Target, an HPP family protein from Eubacteriales (possibly one domain of it): MKIKNLMNKPAVSFTEEDLVVNALSKMDQHKINGAPVINKDNEVVGMIVKADIYRFLTSDGHTEEYPLNLVMSKNVITANPEEDIKDVALRLRQNNIIALPITENNKLIGFISIEDILDYLIS

Starting nanobody, numbered sequentially like the target: QVQLQESGGGLVQAGGSLRLSCKASGITVSEYAMTWYRQAPGKERELVALINTDGKLYTVDSVKGRFTISRDNVQNTVYLEMNNLKPEDTAVYYCNAIDTDTYYNYWGQGTQVTVSS

In silico complex, binder last:
């Protein structure tokens, strides 16, 4: 199974200038724990997850009014749409992450979670 | 099965106090980032307070000085002490646990807090 046949269109993405408060609200609304951060050219420049936000907020002097580029992970683990679902599942497990962006030529084209893979396998 | 059970909500007059409890089973609260969120009618769910695995705290500005989050590892329970309550604090309050290593999270069913003027 190629990842392109299972991936979702990204429900949620952010820009580097979006605020932490807006990211938390939108992730809760969509029932997700992380989302890609993109630039104006739709290139993935970061990944923001609730755990990183909570670590940021519990550090001295930080509030929810900070932009995401100060909180996000810049080392984003991604997958190509032509990759096999087993290879992507292994990448999620090996990197201890629950979701990753699907990119082609560094452009965001999709998103997949461990839950998406599990739902396919048990269907 | 992981369960988060909120309790301690109710009707209180402005200026009053309540203590919310979130009793966890199936997880150890000290291993999770534990948070309280609230949702007022017609509004988005918003963060209120959090206690991270290392015990560090965050409280949003609108409740800072009035609300205190704490954790009892023996009882496996997280609390929200709410003092000097205002009508704008009226909401359903939710307990949430997120695993900082795996990013899985769990939600409680919520407890209603109603503050009358």
């Amino acid at each position: 199974m190629k990842i392109k046949n299972l991936m979702n269109k990204p429900a949620v993405s952010f820009t580097e200038e979006d605020l932490v408060v807006n990211a938390l609200s939108k992730m809760d609304q969509h029932k997700i724990n992380g989302a890609p951060v993109i630039n104006k050219d739709n290139e993935v420049v970061g990944m923001i997850v609730k755990a990183d936000i909570y670590r940021f907020l519990t550090s001295d002097g930080h509030t929810e009014e900070y932009p995401l580029n100060l909180v996000m992970s810049k080392n984003v683990i991604t997958a190509n749409p032509e990759e096999d679902i087993k290879d992507v599942a292994l990448r999620l497990r090996q990197n201890n992450i629950i979701a990753l962006p699907i990119t082609e030529n560094n452009k965001l084209i999709g998103f997949i979670s461990i839950e998406d893979i599990l739902d396919y396998l048990i269907s | 099965q992981v369960q988060l059970q909120e309790s301690g909500g109710g009707l209180v007059q402005a200026g009053g106090s309540l203590r919310l409890s979130c009793k966890a089973s199936g997880i150890t609260v000290s291993e999770y980032a534990m948070t309280w969120y609230r949702q007022a009618p017609g509004k988005e769910r918003e963060l209120v307070a959090l206690i991270n695995t290392d015990g560090k705290l965050y409280t949003v500005d609108s409740v800072k000085g009035r609300f205190t989050i704490s954790r009892d590892n023996v009882q496996n329970t997280v609390y929200l002490e709410m003092n000097n309550l205002k009508p704008e604090d009226t909401a359903v309050y939710y307990c949430n646990a997120i695993d900082t290593d795996t990013y899985y999270n769990y939600w409680g069913q919520g407890t209603q807090v109603t503050v009358s003027s």

All structures and effects on binding described here come from computer prediction, and none from a laboratory test.

## Design 1: Y58→V

Q: Is Y58→V, in the binder's CDR2, a predicted improvement or regression over the starting nanobody, our first reference?

A: A large regression. The tyrosine rests against target L57 and E64, whereas the valine variant yields no reliable complex. A short, branched side chain probably cannot span the same surface.

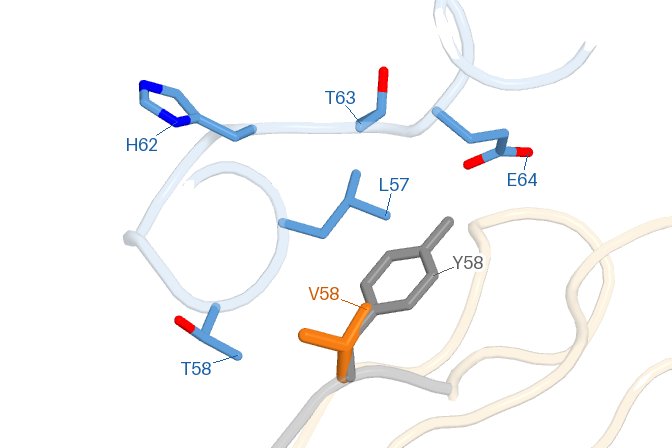
Y58→V near target L57, T58 and E64, with the old side chain gray, the new one orange and target residues blue. In every panel, a dashed line is a polar contact in that particular model; a bond that most other predictions lack is treated as absent in the text.

## Design 2: N52→Y

Q: Would N52→Y, also in CDR2, help or hurt the modelled interaction?

A: Help, and greatly. Asparagine offers a hydrogen bond to target T58, while tyrosine lies along Y54, R55 and T58 of that helix. The broader packing seems to outweigh the lost bond. Binder Y58 also picks up target T63, though binder Y103 lets go of target I97. This design becomes the reference.

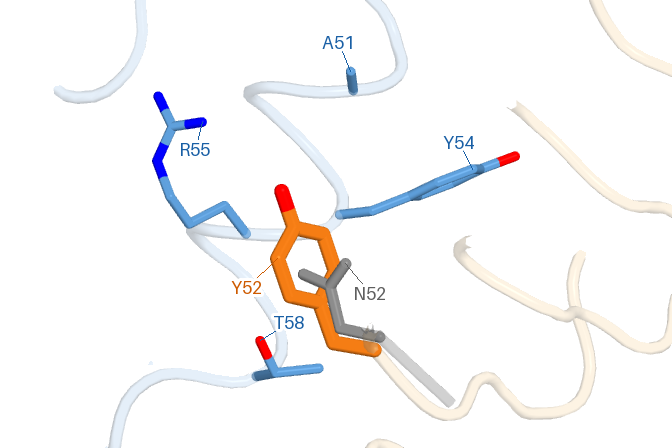
N52→Y beside target Y54, R55 and T58.

## Design 3: K56→R and T100→I

Q: Does predicted binding rise after K56→R in CDR2 together with T100→I in CDR3?

A: No, it falls sharply. In the reference, these residues sit against target T58 and A51 respectively; with both swapped, the binder cannot be placed with confidence. Either bulkier side chain might crowd its neighbor, but we cannot tell which is responsible.

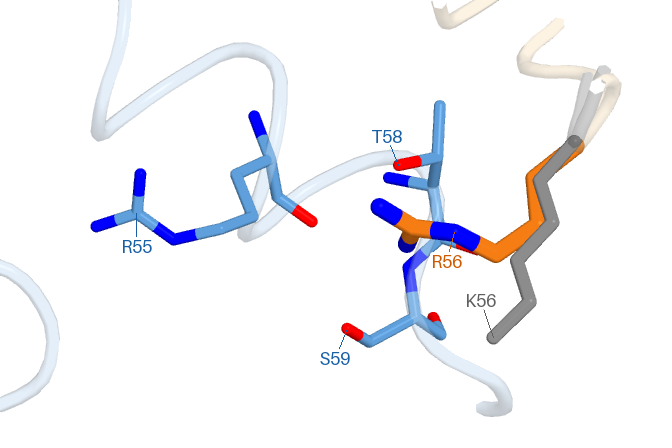
K56→R, overlaid on the earlier pose, near target R55, T58 and S59.

## Design 4: K56→H

Q: Suppose K56→H is introduced alone. What is expected to happen to binding?

A: It would probably weaken a great deal. Lysine's contact with target T58 gives way to an uncertain binding mode. Histidine is shorter, stiffer and mostly uncharged, so reach, flexibility or charge could each matter.

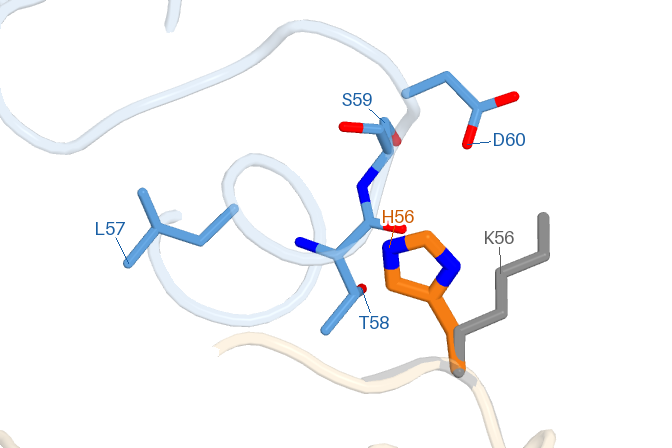
K56→H, overlaid on the earlier pose, near target T58, S59 and D60.

## Design 5: L57→H and Y58→P

Q: Do the CDR2 swaps L57→H and Y58→P make the binder less effective in the model?

A: Yes, much less, and no dependable complex emerges. Binder L57 only grazes target T58, but binder Y58 covers target L57, T63 and E64. Proline removes that aromatic ring and constrains the backbone, making it a plausible culprit, although the pair leaves this unproven.

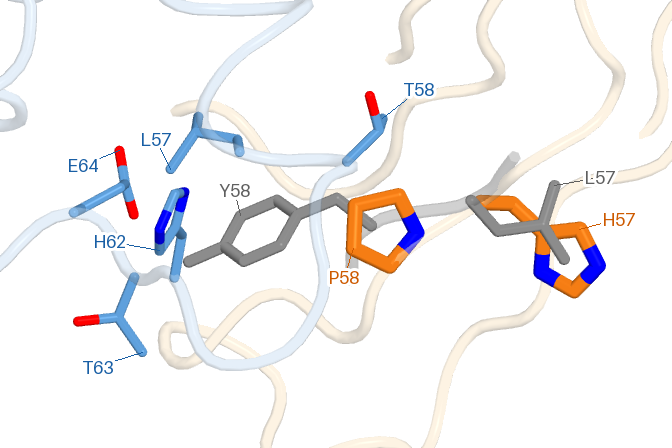
L57→H and Y58→P, overlaid on the earlier pose, near target L57, T63 and E64.

## Design 6: T102→Q

Q: What does T102→Q, in CDR3, do to predicted affinity?

A: Raises it. Threonine just brushes target I98. The longer glutamine reaches target V49 and A51 and hydrogen-bonds to the backbone of K50 and A51, which likely explains the gain. Meanwhile, binder Y103 gives up target A51, and binder Y58 adds target T58. This is the new reference.

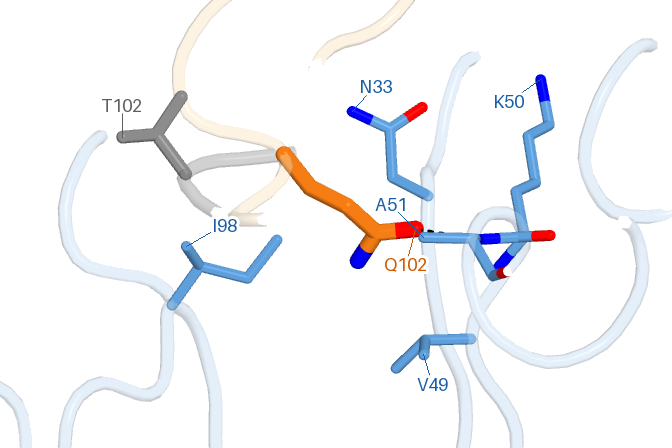
T102→Q beside target V49, K50, A51 and I98.

## Design 7: Y58→D

Q: Is Y58→D an improvement or a regression in computed binding?

A: A severe regression, with no trustworthy placement. The reference tyrosine now touches target L57, T58, T63 and E64, and hydrogen-bonds to the E64 backbone. Aspartate has little surface to offer, and its negative charge may be unwelcome near that glutamate.

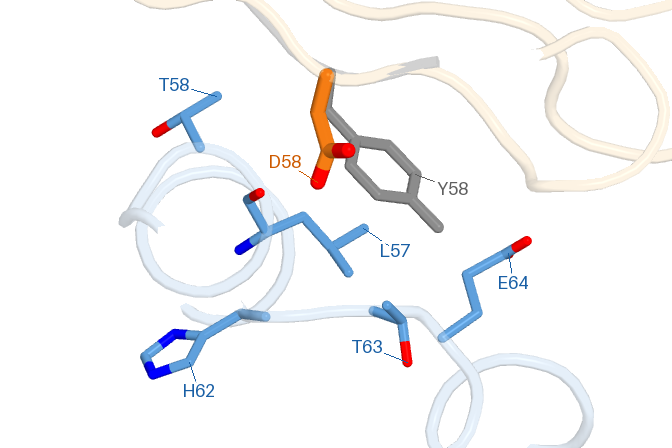
Y58→D, overlaid on the earlier pose, near target L57, T63 and E64.

## Design 8: N105→Y

Q: Would N105→Y, in CDR3, be expected to help or hurt?

A: Hurt, badly. The asparagine hydrogen-bonds to target N33, and without it the model settles on no convincing complex. A large ring is probably a poor substitute for a compact amide at this polar contact.

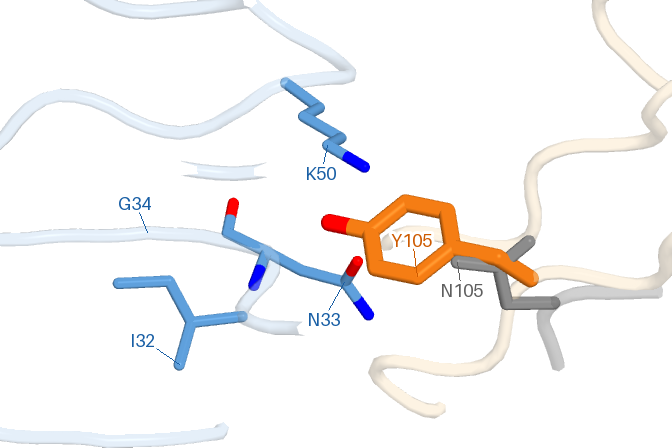
N105→Y, overlaid on the earlier pose, near target N33 and K50.

## Design 9: I98→F

Q: Does modelled binding rise after I98→F in CDR3?

A: No, it drops steeply. The isoleucine nestles among target N33, K50 and Y54, while the phenylalanine variant has no reliable fit. Both residues are hydrophobic, which suggests that shape matters here.

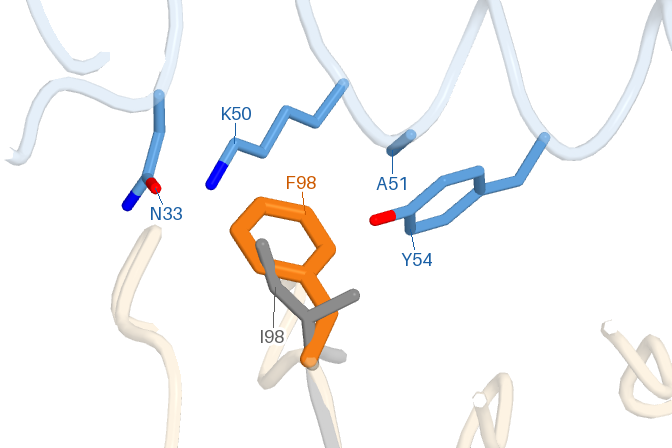
I98→F, overlaid on the earlier pose, near target N33, K50 and Y54.

## Design 10: Y58→W

Q: Suppose we introduce Y58→W. What happens to predicted binding?

A: Probably little change. Tryptophan keeps target L57, T58 and E64, loses T63, and hydrogen-bonds to the backbone of H62 instead of E64. The binder's framework L47 also meets target Y54. One large ring with a hydrogen-bond donor apparently stands in for another. The reference keeps its tyrosine.

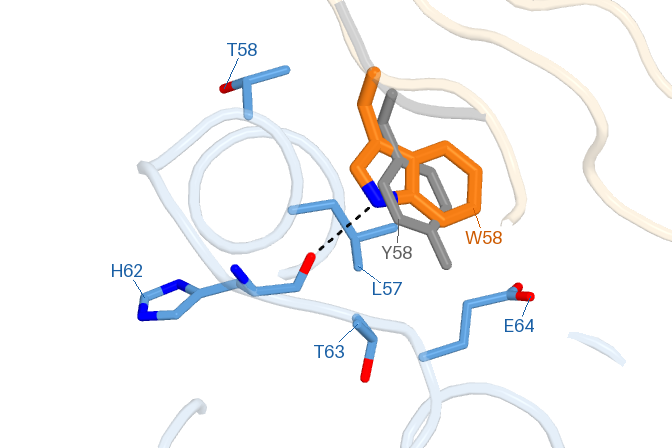
Y58→W beside target L57, T58, H62 and E64.

## Design 11: L57→V and N105→F

Q: Do L57→V in CDR2 and N105→F in CDR3 render the binder less effective, as predicted?

A: Yes, far less, leaving the complex uncertain. Binder L57 hardly meets target T58, whereas phenylalanine's side chain cannot replace the hydrogen bond from binder N105 to target N33. Design 8 casts suspicion on position 105, but the valine is not tested separately.

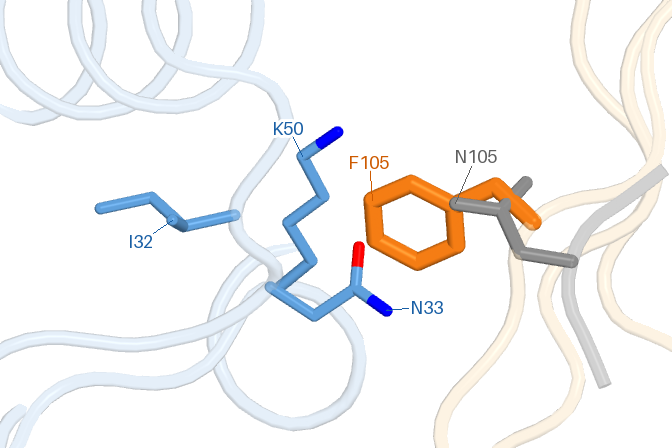
N105→F, overlaid on the earlier pose, near target I32, N33 and K50.

## Design 12: Y58→W and N96→E

Q: What does Y58→W, combined with N96→E in CDR3, do to expected affinity?

A: Raises it. Binder N96 only skims target Y54; glutamate leans on that tyrosine, hydrogen-bonds to it and forms a salt bridge with target K50. Tryptophan repeats its contacts from design 10, where it was neutral, so the gain probably comes from glutamate.

Elsewhere, binder L47 meets target Y54, binder T100 contacts target A51, and the backbone of binder Y103 bonds to target N33, while binder Q102 leaves target V49. Both swaps enter the reference.

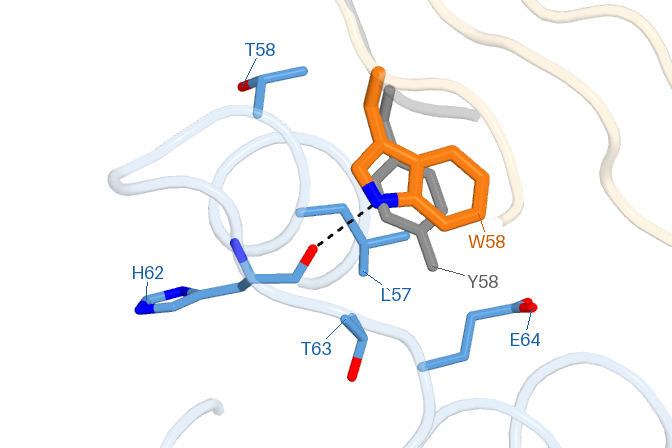
Y58→W beside target L57, H62 and E64.

## Design 13: W58→F and Y103→F

Q: Are W58→F in CDR2 and Y103→F in CDR3 a predicted improvement or regression?

A: A large regression. Binder residue 58 leaves its patch around target L57 for P67. Binder residue 103 abandons target N33, V49, A51 and I98 for a faint touch on S59, and framework contacts with target Q29 and Y54 disappear. The binder evidently shifts. Both swaps remove a side-chain hydrogen-bond donor, but neither can be blamed alone.

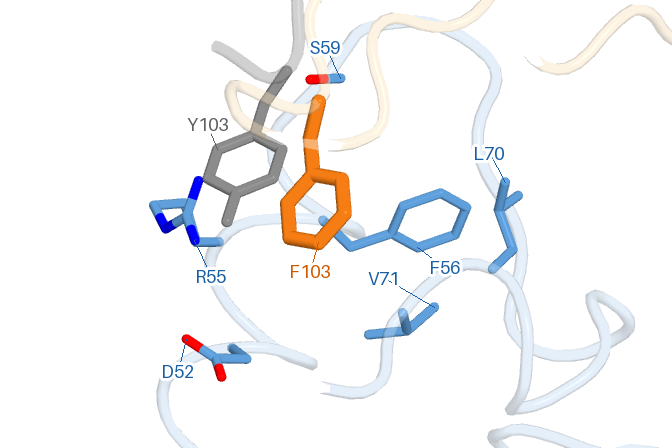
Y103→F, with the old binder overlaid on the new pose, near target R55, F56 and S59.

## Design 14: Y52→E

Q: Would Y52→E, in CDR2, help or hurt in the model?

A: Neither, really. Like tyrosine, glutamate lies against target Y54 and R55, and it adds T58 and a hydrogen bond to the R55 backbone. Covering this stretch of helix apparently needs no aromatic ring. Tyrosine stays in the reference.

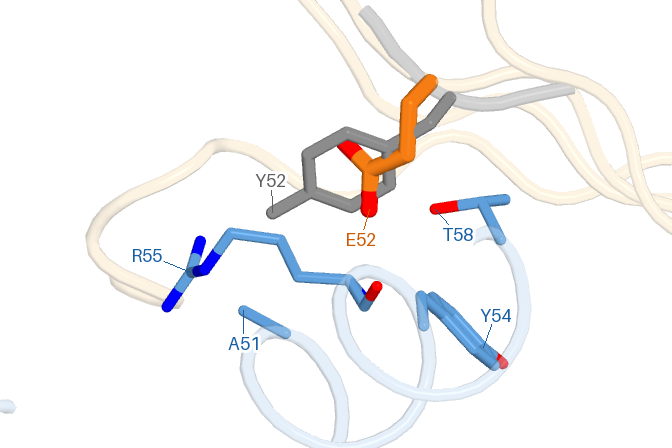
Y52→E beside target Y54, R55 and T58.

## Design 15: T35→D and E96→N

Q: Does computed binding rise after T35→D in CDR1 plus E96→N in CDR3?

A: No, it falls a long way, and no credible complex remains. Both original residues contact target Y54, and binder E96 also pairs with target K50. Earlier references hold their place with asparagine at 96, so a charged aspartate beside the target's ring may add to the damage, though that is not isolated.

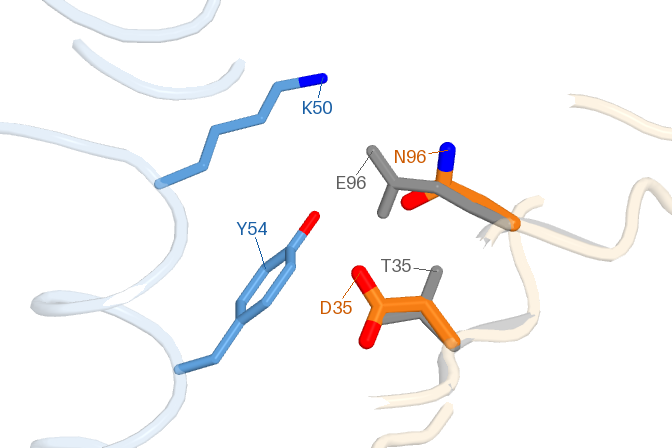
T35→D and E96→N, overlaid on the earlier pose, near target K50 and Y54.

## Design 16: I98→L

Q: Suppose CDR3 receives I98→L. What is the predicted effect on binding?

A: It would probably weaken greatly. Isoleucine presses against target K50 and Y54, yet its isomer gives no dependable complex. Together with design 9, this hints that isoleucine's branch near the backbone matters, for the fit or for the loop's shape.

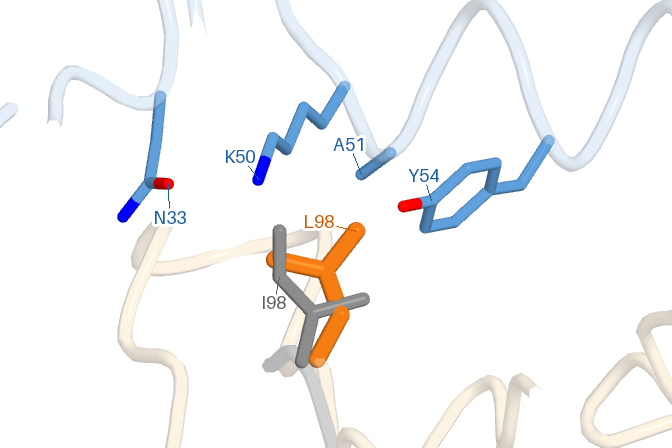
I98→L, overlaid on the earlier pose, near target K50 and Y54.

## Design 17: E96→Q

Q: Does E96→Q leave the binder less effective in the prediction?

A: Yes, much less. Glutamine keeps the packing and hydrogen bond with target Y54 but loses the salt bridge to K50. Binder W58 also loses its bond to target H62, while binder N105 gains packing against target N33. The shapes are nearly identical, so charge seems important, though it may not explain the whole drop, since uncharged asparagine serves in earlier references.

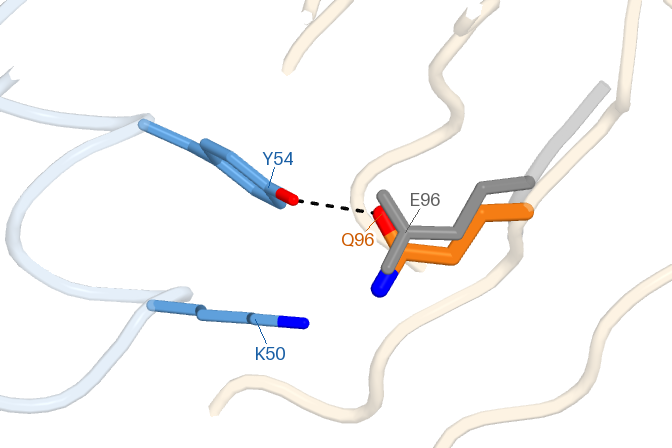
E96→Q beside target K50 and Y54.

## Design 18: T100→Q

Q: What does T100→Q, in CDR3, do to modelled affinity?

A: Lowers it substantially. Threonine sits against target A51. With glutamine, the binder docks differently, and the new residue touches target L70 and hydrogen-bonds to the backbone of N69 and L70. Perhaps the original site has room only for a small side chain.

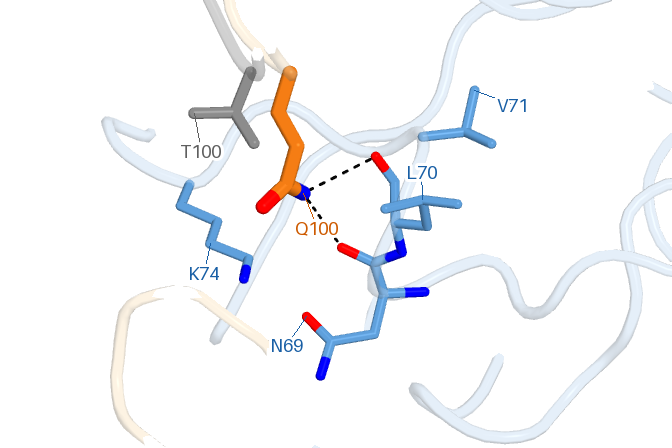
T100→Q, with the old binder overlaid on the new pose, near target N69 and L70.

## Design 19: Y52→R

Q: Is Y52→R an improvement or a regression in predicted binding?

A: A large regression. Arginine keeps target R55 and gains packing and a hydrogen bond at T58, but loses Y54, which both tyrosine and glutamate reach. It also brings a positive charge beside the target's arginine, so repulsion may contribute.

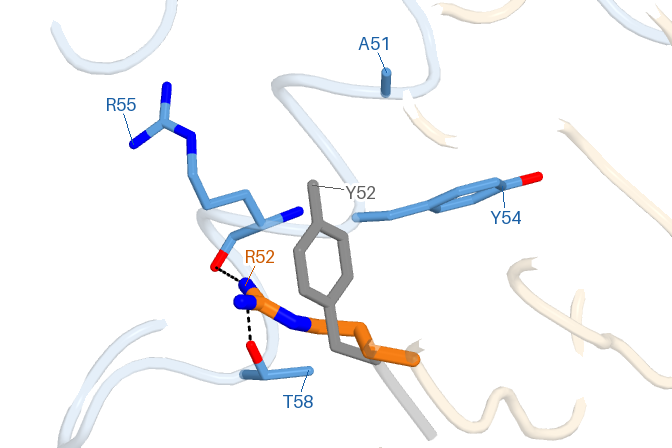
Y52→R beside target Y54, R55 and T58.

## What the predictions favor

The best binder overall is design 12, which carries N52→Y, Y58→W, N96→E and T102→Q. It has a confidently modelled interface and is predicted to bind far better than the starting nanobody.

Final sequence: QVQLQESGGGLVQAGGSLRLSCKASGITVSEYAMTWYRQAPGKERELVALIYTDGKLWTVDSVKGRFTISRDNVQNTVYLEMNNLKPEDTAVYYCEAIDTDQYYNYWGQGTQVTVSS

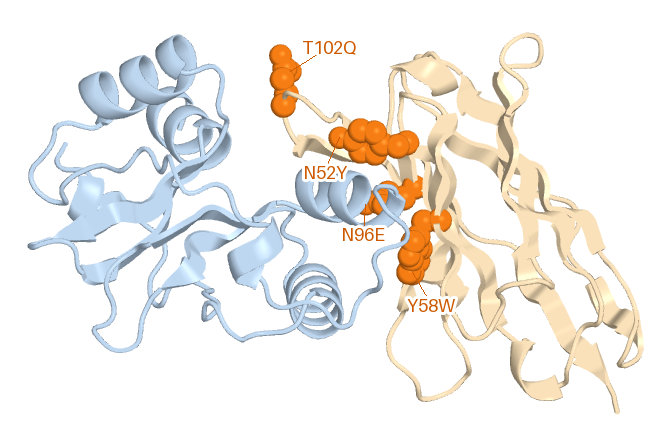
The final complex, with the target pale blue, the binder pale orange and the changed side chains as orange spheres.

The predictions favor a binder that surrounds the target helix running from K50 to T58. Target Y54 is the hub, met by binder T35, Y37, L47, L50, Y52, E96 and I98. At the framework edge, binder R45 pairs with target D28, and binder E44 bonds to target S25 and Q29.

In CDR2, the model prefers a residue at 52 that covers both target Y54 and R55, either tyrosine or glutamate. It favors keeping lysine at 56, and a large, hydrogen-bonding aromatic at 58, either tyrosine or tryptophan.

In CDR3, it favors a negative charge at 96 facing target K50, isoleucine at 98, a small threonine at 100 and asparagine at 105 for target N33. Glutamine at 102 helps when introduced, although it is not a main contact in the final complex. Binder Y103 covers target V49, A51 and I98.

The predictions argue against arginine at binder position 52, histidine at 56, small residues at 58, glutamine at 96 or 100, and an aromatic ring at 105. Even conservative swaps call for caution, as leucine at 98 shows.